Client: What surface of the target does this minibinder cover?

Consultant: A patch of strands and neighbouring loops on a DUF4440 domain-containing protein from Gammaproteobacteria. It mixes nonpolar side chains with charges of both signs, and two binder helices lie across it.

Client: Here is the target sequence: MEIFKELKELEESLWIETTRFDHTYMNNILDPDFFEFGRSGKIYSRSEVLSHEYQEILAKIPLENFKVHNISHSVKQVTYISEVGKEKLRANRNSIWILKRNKWLLKFHQGTPCF

And here is the 87-residue starting binder: SARRRAARLQDQSRYLFVDMFERLDRLENRFKKNPRLLGEAERIYGQVRALYAELKAAVENGQTGLYAGILEQARGHLAAIQRVEAN

Predicted starting complex, target first:
């Protein structure tokens, strides 16, 4: 499915060091009002996400149990399980993507730890 | 109730360990060219990993009476992490 593949590739780009730490790339896909609830419970602003220093993510790709939920023509929710870092820590993940001017922008991201 | 308290402690522990592992990953990256501070971060990492294994075992075995002690030890490790962060 075209939208499924597009959103999956966009979401996976958040977990790949070469795209995640490319400031121009990230600045182009984050909605102006983007924010996230990190899996530790910390809230991160758009500017904080953009200013993170390079660091290995060590995320499992492809993203496990990736699903696209149709909210409307212009709003999609994606859900999956992330597995990241040396400890292979798992979290349930939720992202809201919104379509603006024929382009998908990340509006919101949330992770909650799971065992 | 006791069940609700145990669930709350388990959740608190889960978030605290995630926070500690994220901090430790950042410290190892920050100090990758400083053998003394990298070694300090790695030592704490080992301690946190061992305690996390204790939590996982306690959860698997239903040993809810261990959660408060594990959480208290984890807070001690967070304090040690914060001391390294201050360098």
């Amino acid at each position: 499915m075209e939208i499924f593949k597009e959103l999956k590739e966009l979401e996976e780009s958040l977990w790949i060091e070469t795209t995640r730490f490319d400031h121009t790339y990230m600045n182009n896909i984050l909605d102006p009002d983007f924010f996230e609830f990190g899996r530790s419970g910390k809230i991160y602003s758009r500017s904080e996400v953009l200013s993170h220093e390079y660091q290995e993510i060590l995320a499992k790709i492809p993203l496990e149990n990736f699903k696209v939920h149709n909210i409307s023509h212009s709003v999609k929710q994606v859900t999956y399980i992330s597995e990241v870092g040396k400890e292979k820590l798992r979290a349930n993940r939720n992202s809201i993507w919104i379509l603006k001017r024929n382009k998908w922008l990340l509006k919101f991201h949330q992770g909650t730890p799971c065992f | 109730s006791a069940r609700r308290r145990a669930a709350r402690l388990q959740d608190q522990s889960r978030y605290l360990f995630v926070d500690m592992f994220e901090r430790l990953d950042r410290l190892e990256n920050r100090f990758k060219k400083n053998p003394r501070l990298l070694g300090e971060a790695e030592r704490i990492y080992g301690q946190v990993r061992a305690l996390y294994a204790e939590l996982k075992a306690a959860v698997e075995n239903g040993q809810t009476g261990l959660y408060a002690g594990i959480l208290e030890q984890a807070r001690g490790h967070l304090a040690a992490i914060q001391r390294v962060e201050a360098n």

How do they meet?

Consultant: The binder's first helix runs over target Phe115, Pro113, Arg39 and Leu89, reaching Tyr54 and Gln55. Its second helix meets target Lys86, Glu87, Leu89 and Phe115. All structures and binding effects here are computed, so experiments might show something different.

Client: Taking the start as the running best, what does Y15L do?

Consultant: The mutant is predicted to bind worse. Binder Tyr15, in the first helix, rests against target Pro113, and leucine does too. The contacts don't explain the drop, though an aromatic face may suit the proline ring better.

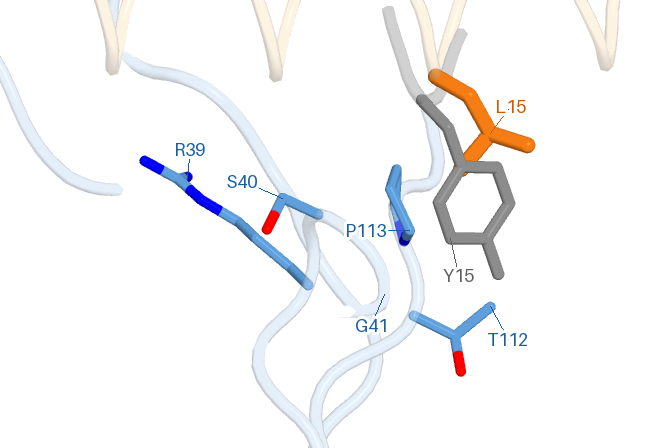
Y15L near target Arg39, Ser40 and Pro113, with the old side chain gray, the new one orange and target residues blue. Dashes in these pictures mark polar contacts in a single prediction; some don't hold up in repeat predictions, and the text doesn't count them.

Client: And E22Q, further along that helix?

Consultant: Predicted affinity decreases. Binder Glu22 forms a salt bridge with target Arg39, whereas glutamine only grazes Arg39 and Ser40. The two side chains are similar in size, so the missing charge is the likely cause. A backbone hydrogen bond between binder Asp25 and target Gln55 also disappears.

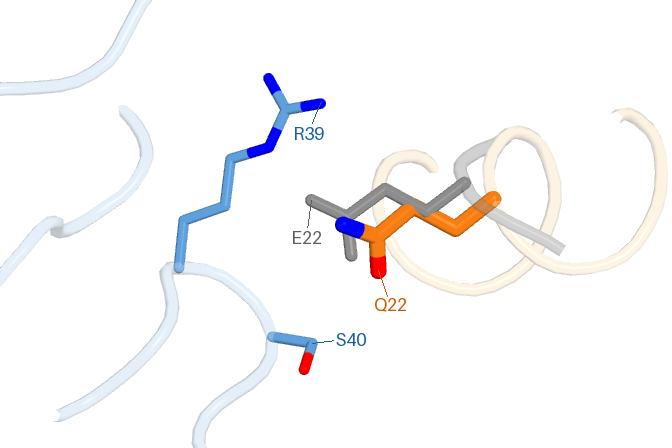
E22Q beside target Arg39 and Ser40.

Client: What about R49Q in the second helix?

Consultant: Computed binding goes down. Binder Arg49 pairs with the opposite charge of target Glu87. Glutamine still touches Glu87 and hydrogen-bonds to it, but a neutral partner seems a poor substitute. The bond from binder Asp25 to target Gln55 is lost here too.

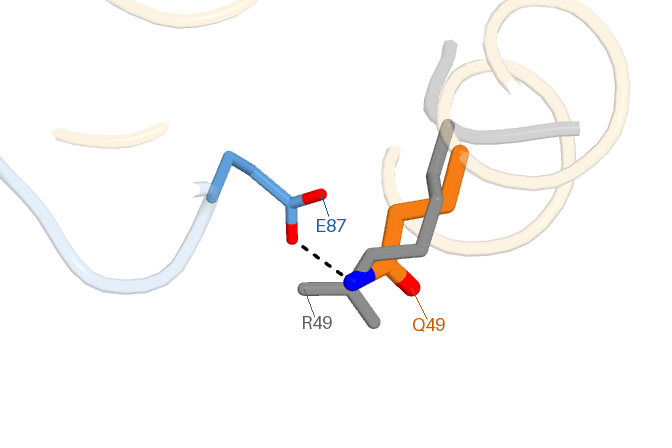
R49Q with target Glu87.

Client: How does F21K fare?

Consultant: It is predicted to bind worse. Phe21, in the binder's first helix, lies against target Glu87 and Leu89. Lysine reaches both but brings a positive charge near target Arg39, which probably repels it. Binder Glu28 and Tyr45 also lose their contacts with target Lys86, and Asp25 its hydrogen bond.

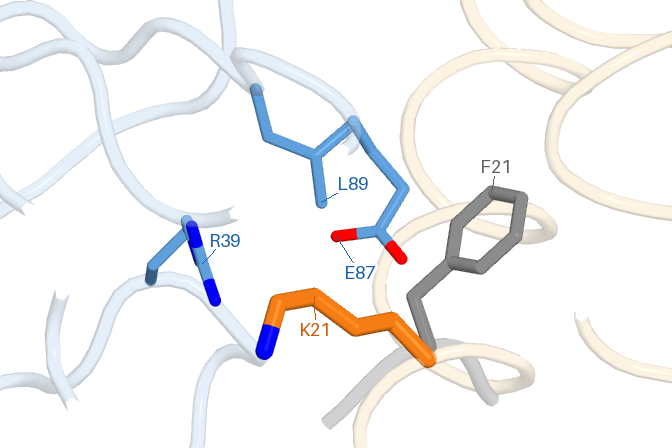
F21K among target Arg39, Glu87 and Leu89.

Client: What happens with E22F?

Consultant: Predicted affinity falls. Phenylalanine cannot reproduce glutamate's salt bridge with target Arg39, which may be the reason. The mutant's placement on the target is too uncertain to say what the ring touches.

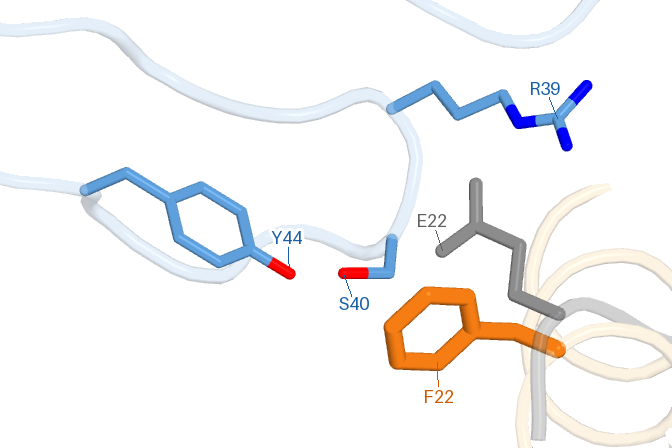
E22F near target Arg39, Ser40 and Tyr44.

Client: And the swap L55V?

Consultant: Computed binding goes down. Leucine and valine at this second-helix position both touch target Phe115, but the interface rearranges. Binder Val59 now meets Phe115, and binder Tyr52 hydrogen-bonds to the backbone of target Arg90. Meanwhile the binder's Glu22 and Glu28 salt bridges and Asp25 hydrogen bond vanish. Perhaps the shorter side chain draws one helix in at the other's expense.

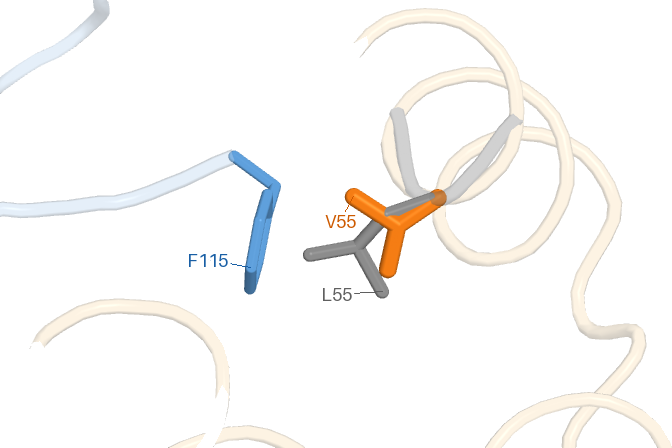
L55V at target Phe115, with the old binder laid onto the new pose.

Client: What does Y45I do?

Consultant: Predicted affinity decreases. From the binder's second helix, Tyr45 leans on target Lys86 and Glu87. Isoleucine keeps no lasting hold on the target, probably because it is too short to reach that loop. The binder's Asp25 hydrogen bond and Glu28 salt bridge go as well.

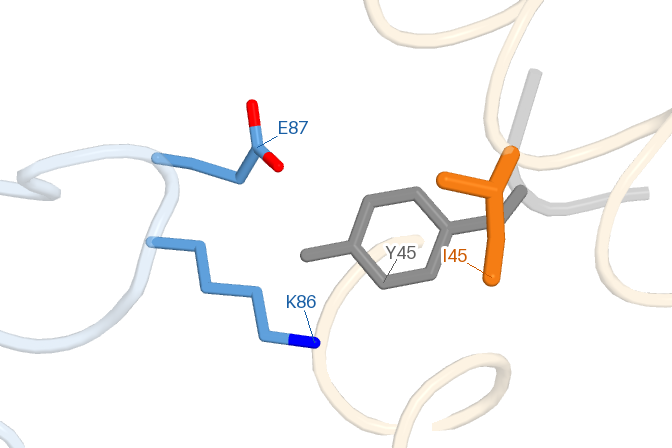
Y45I with target Lys86 and Glu87.

Client: How about V59N?

Consultant: Predicted affinity is essentially unchanged, so the start remains the running best. Binder Val59, in the second helix, has no consistent target contact, and asparagine only brushes target Phe115. There seems little to gain or lose from this swap at the rim.

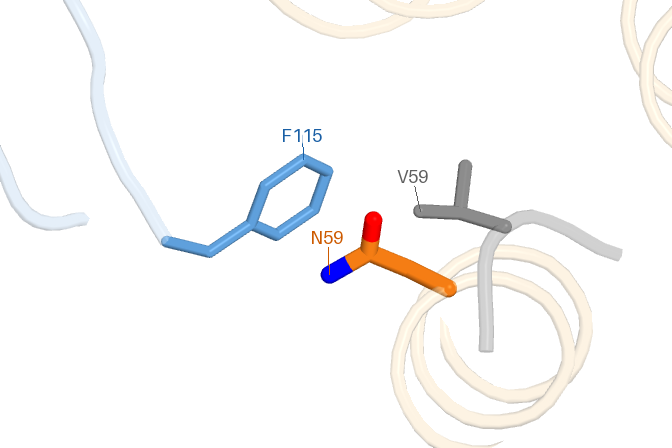
V59N near target Phe115.

Client: What comes of F21G?

Consultant: Computed binding goes down sharply. Glycine removes the whole side chain that sits against target Glu87 and Leu89, and no reliable bound arrangement emerges. Lost packing is a plausible cause, and glycine's flexibility may also weaken the helix.

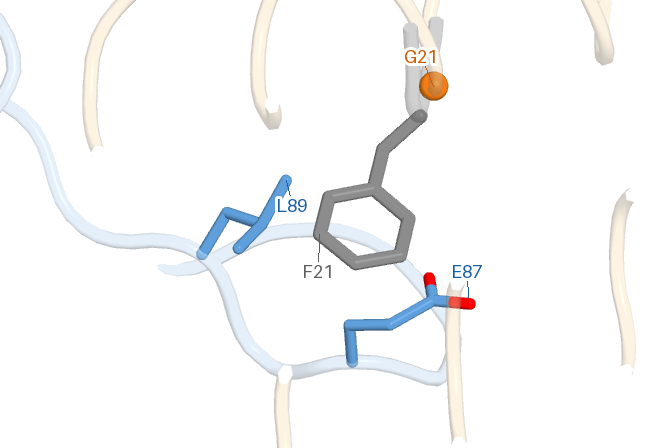
F21G beside target Glu87 and Leu89.

Client: And E22Y?

Consultant: This mutant is predicted to bind worse. Glutamate's charge pairing with target Arg39 is no longer possible, and the new contacts cannot be trusted. Glutamine, phenylalanine and tyrosine all fall short, suggesting that neither hydrogen-bonding groups nor rings replace the negative charge.

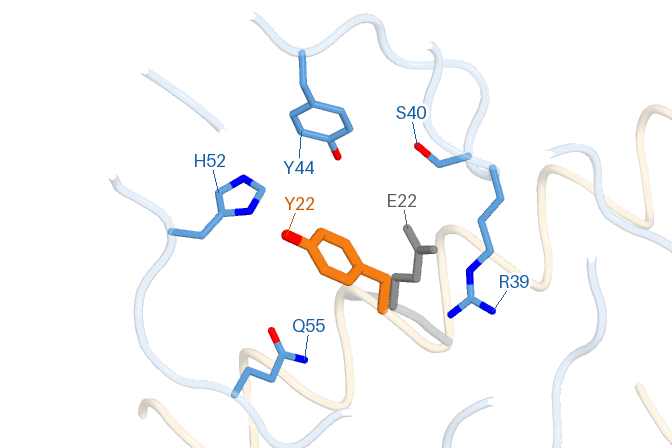
E22Y near target Arg39, Ser40, Tyr44, His52 and Gln55.

Client: What about Y45R?

Consultant: Predicted affinity rises, and this mutant becomes the running best. Where tyrosine simply rests on the loop, arginine forms a salt bridge with target Glu87, which apparently outweighs having the positive target Lys86 nearby. Elsewhere, binder Val59 gains contact with target Phe115, while binder Arg49 stops packing against Glu87 but keeps its salt bridge.

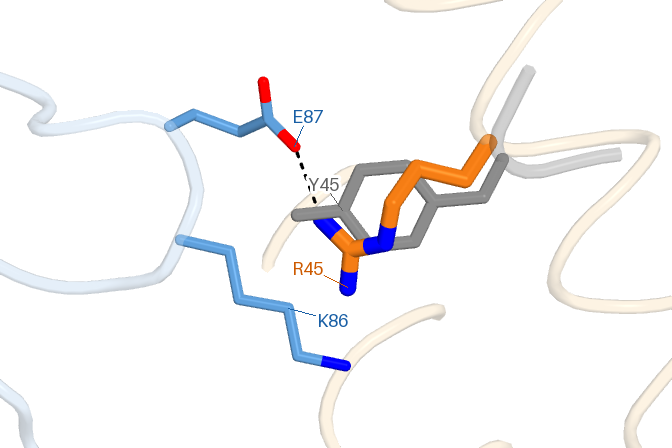
Y45R with target Lys86 and Glu87.

Client: With Arg45 carried forward, what does R26L do?

Consultant: Computed binding holds about level, and the swap is not kept. Binder Arg26, in the first helix, sits near the similarly charged target Lys42. Leucine removes that charge and just skims target Gln55, so any repulsion there is probably minor.

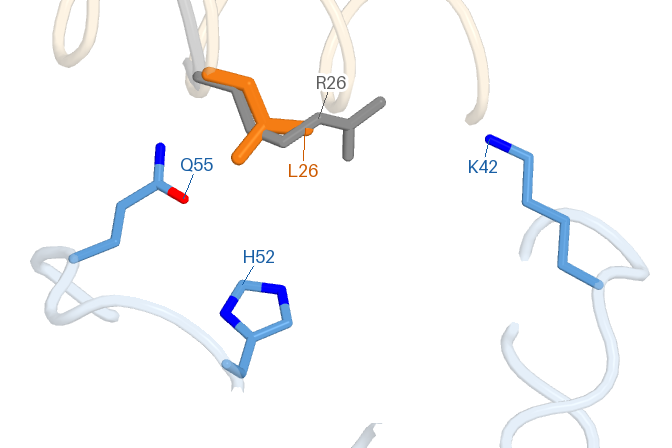
R26L near target Lys42, His52 and Gln55.

Client: And R45P?

Consultant: Predicted affinity falls steeply. The arginine that bridges to target Glu87 is gone, and the binder cannot be placed with confidence. Proline also lacks the backbone amide hydrogen that a helix relies on, so it may distort the second helix.

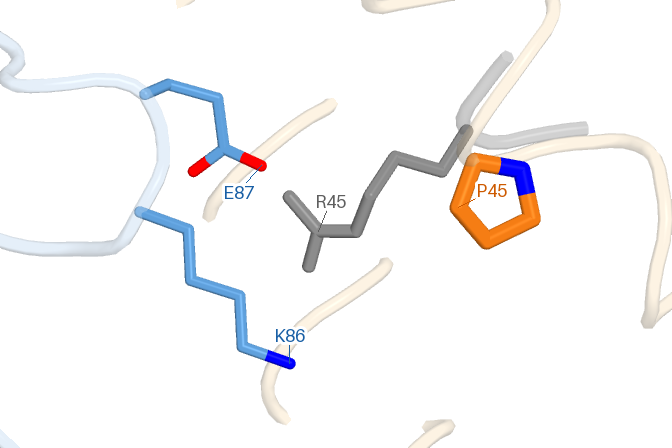
R45P beside target Lys86 and Glu87.

Client: How does K56L fare?

Consultant: It is predicted to bind worse. In the running best, Lys56 on the second helix lies against target Phe115. Leucine does likewise, but binder Val59 loses its contact with that ring. Lysine's long, flexible chain may fit better, so a more hydrophobic residue is no guarantee beside an aromatic one.

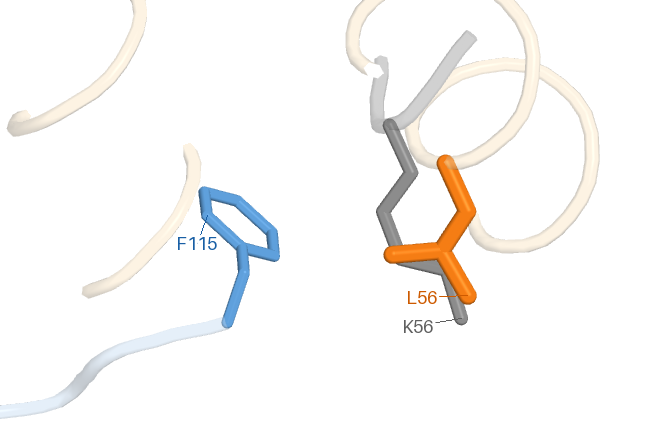
K56L at target Phe115.

Client: What happens with F21H?

Consultant: Predicted affinity decreases greatly. Histidine touches target Glu87 and Leu89 just as phenylalanine does, and only the hydrogen bond from binder Asp25 to target Gln55 is lost, which hardly explains so large a drop. Together with lysine and glycine, it suggests this position needs both bulk and nonpolar character.

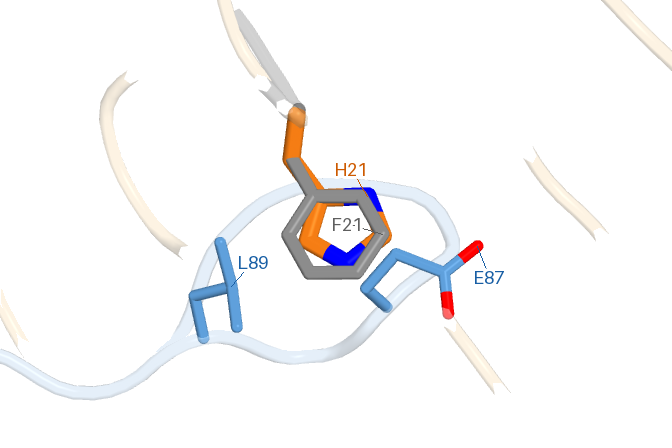
F21H with target Glu87 and Leu89.

Client: And the swap R49E?

Consultant: The mutant is predicted to bind far worse. A salt bridge with target Glu87 gives way to two neighbouring negative charges, presumably turning attraction into repulsion. The first helix suffers too: binder Tyr15, Asp25 and Glu28 lose their links to target Ser40, Gln55 and Lys86, respectively.

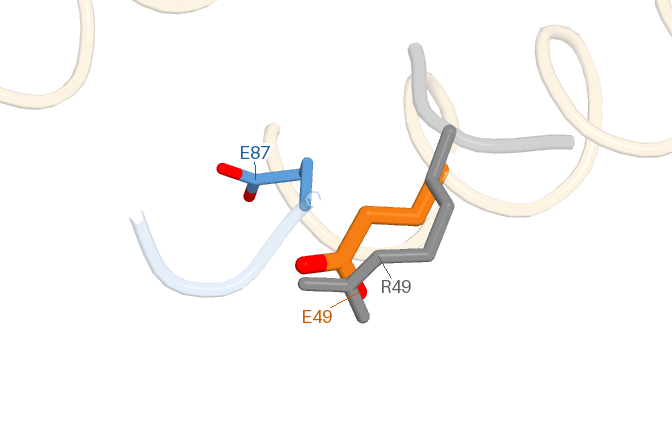
R49E beside target Glu87.

Client: What does V18D do?

Consultant: Computed binding goes down a long way. Binder Val18, in the first helix, nestles among target Arg39, Ser40 and Pro113. Aspartate gains a salt bridge with Arg39, but binder Glu22 loses its own. Binder positions 15 and 18 both leave Ser40, and the Asp25 hydrogen bond goes. The likely result is a partly buried charge with no net gain in salt bridges.

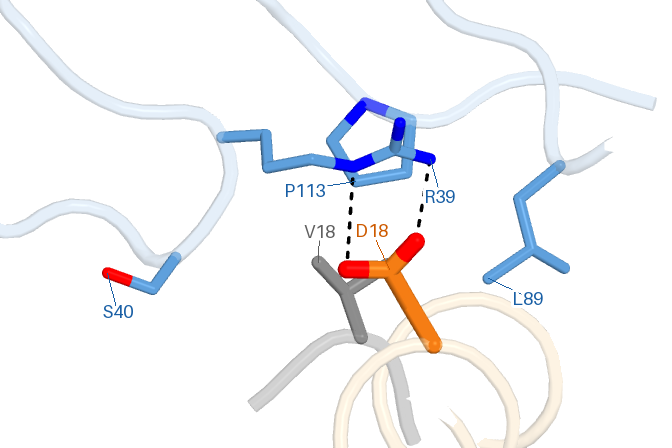
V18D among target Arg39, Ser40, Leu89 and Pro113.

Client: How about Y52F?

Consultant: Predicted affinity increases, making this the running best. Either ring, on the binder's second helix, contacts target Leu89 and Phe115, and dropping the hydroxyl may suit those nonpolar neighbours. Binder Arg14 gains a hydrogen bond to the Phe115 backbone, binder Val18 now reaches Phe115, and binder Asn29 settles against target Gln55. In exchange, binder Lys56 and Val59 let go of Phe115.

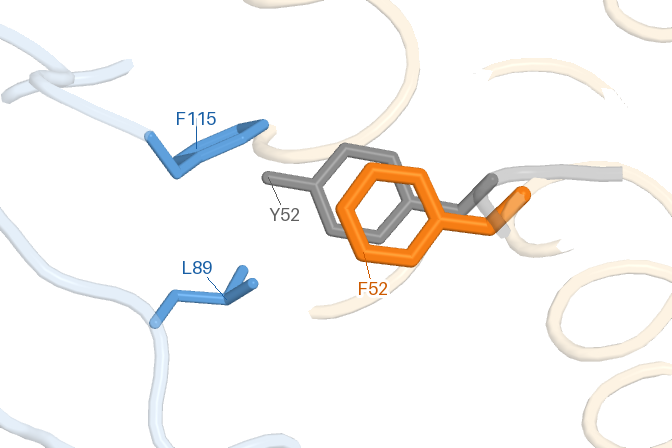
Y52F with target Leu89 and Phe115.

Client: Which design comes out best overall?

Consultant: The one carrying Y45R and Y52F. It is predicted to bind far better than the start, with a confidently modelled interface. Its sequence is: SARRRAARLQDQSRYLFVDMFERLDRLENRFKKNPRLLGEAERIRGQVRALFAELKAAVENGQTGLYAGILEQARGHLAAIQRVEAN

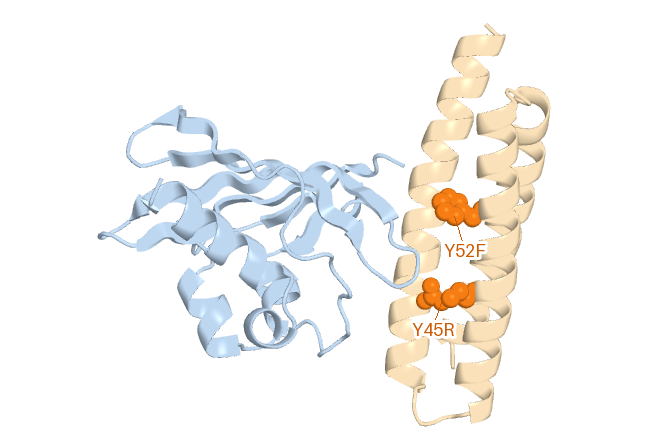
The final complex, with the target pale blue, the binder pale orange and the Y45R and Y52F side chains as orange spheres.

Client: So what does this target want from a binder?

Consultant: The predictions favor a nonpolar centre. Binder Phe21 and Phe52 cover target Leu89, Phe52 also meets target Phe115, and binder Val18 and the aromatic Tyr15 sit over target Arg39, Ser40 and Pro113.

Around that, they favor complementary charges: binder Glu22 for target Arg39, and binder Arg45 and Arg49 for target Glu87. Binder Glu28 pairs with target Lys86, and binder Arg14, Asp25 and Asn29 add hydrogen bonds, though no swap tests those four directly.

They disfavor polar or tiny residues at binder position 21, an acid at 18 or 49, neutral replacements at 22 or 49, and isoleucine or proline at 45. Even swaps that keep a local contact, such as leucine at 15 or 56 and valine at 55, lower predicted affinity, so each is best judged across the whole interface.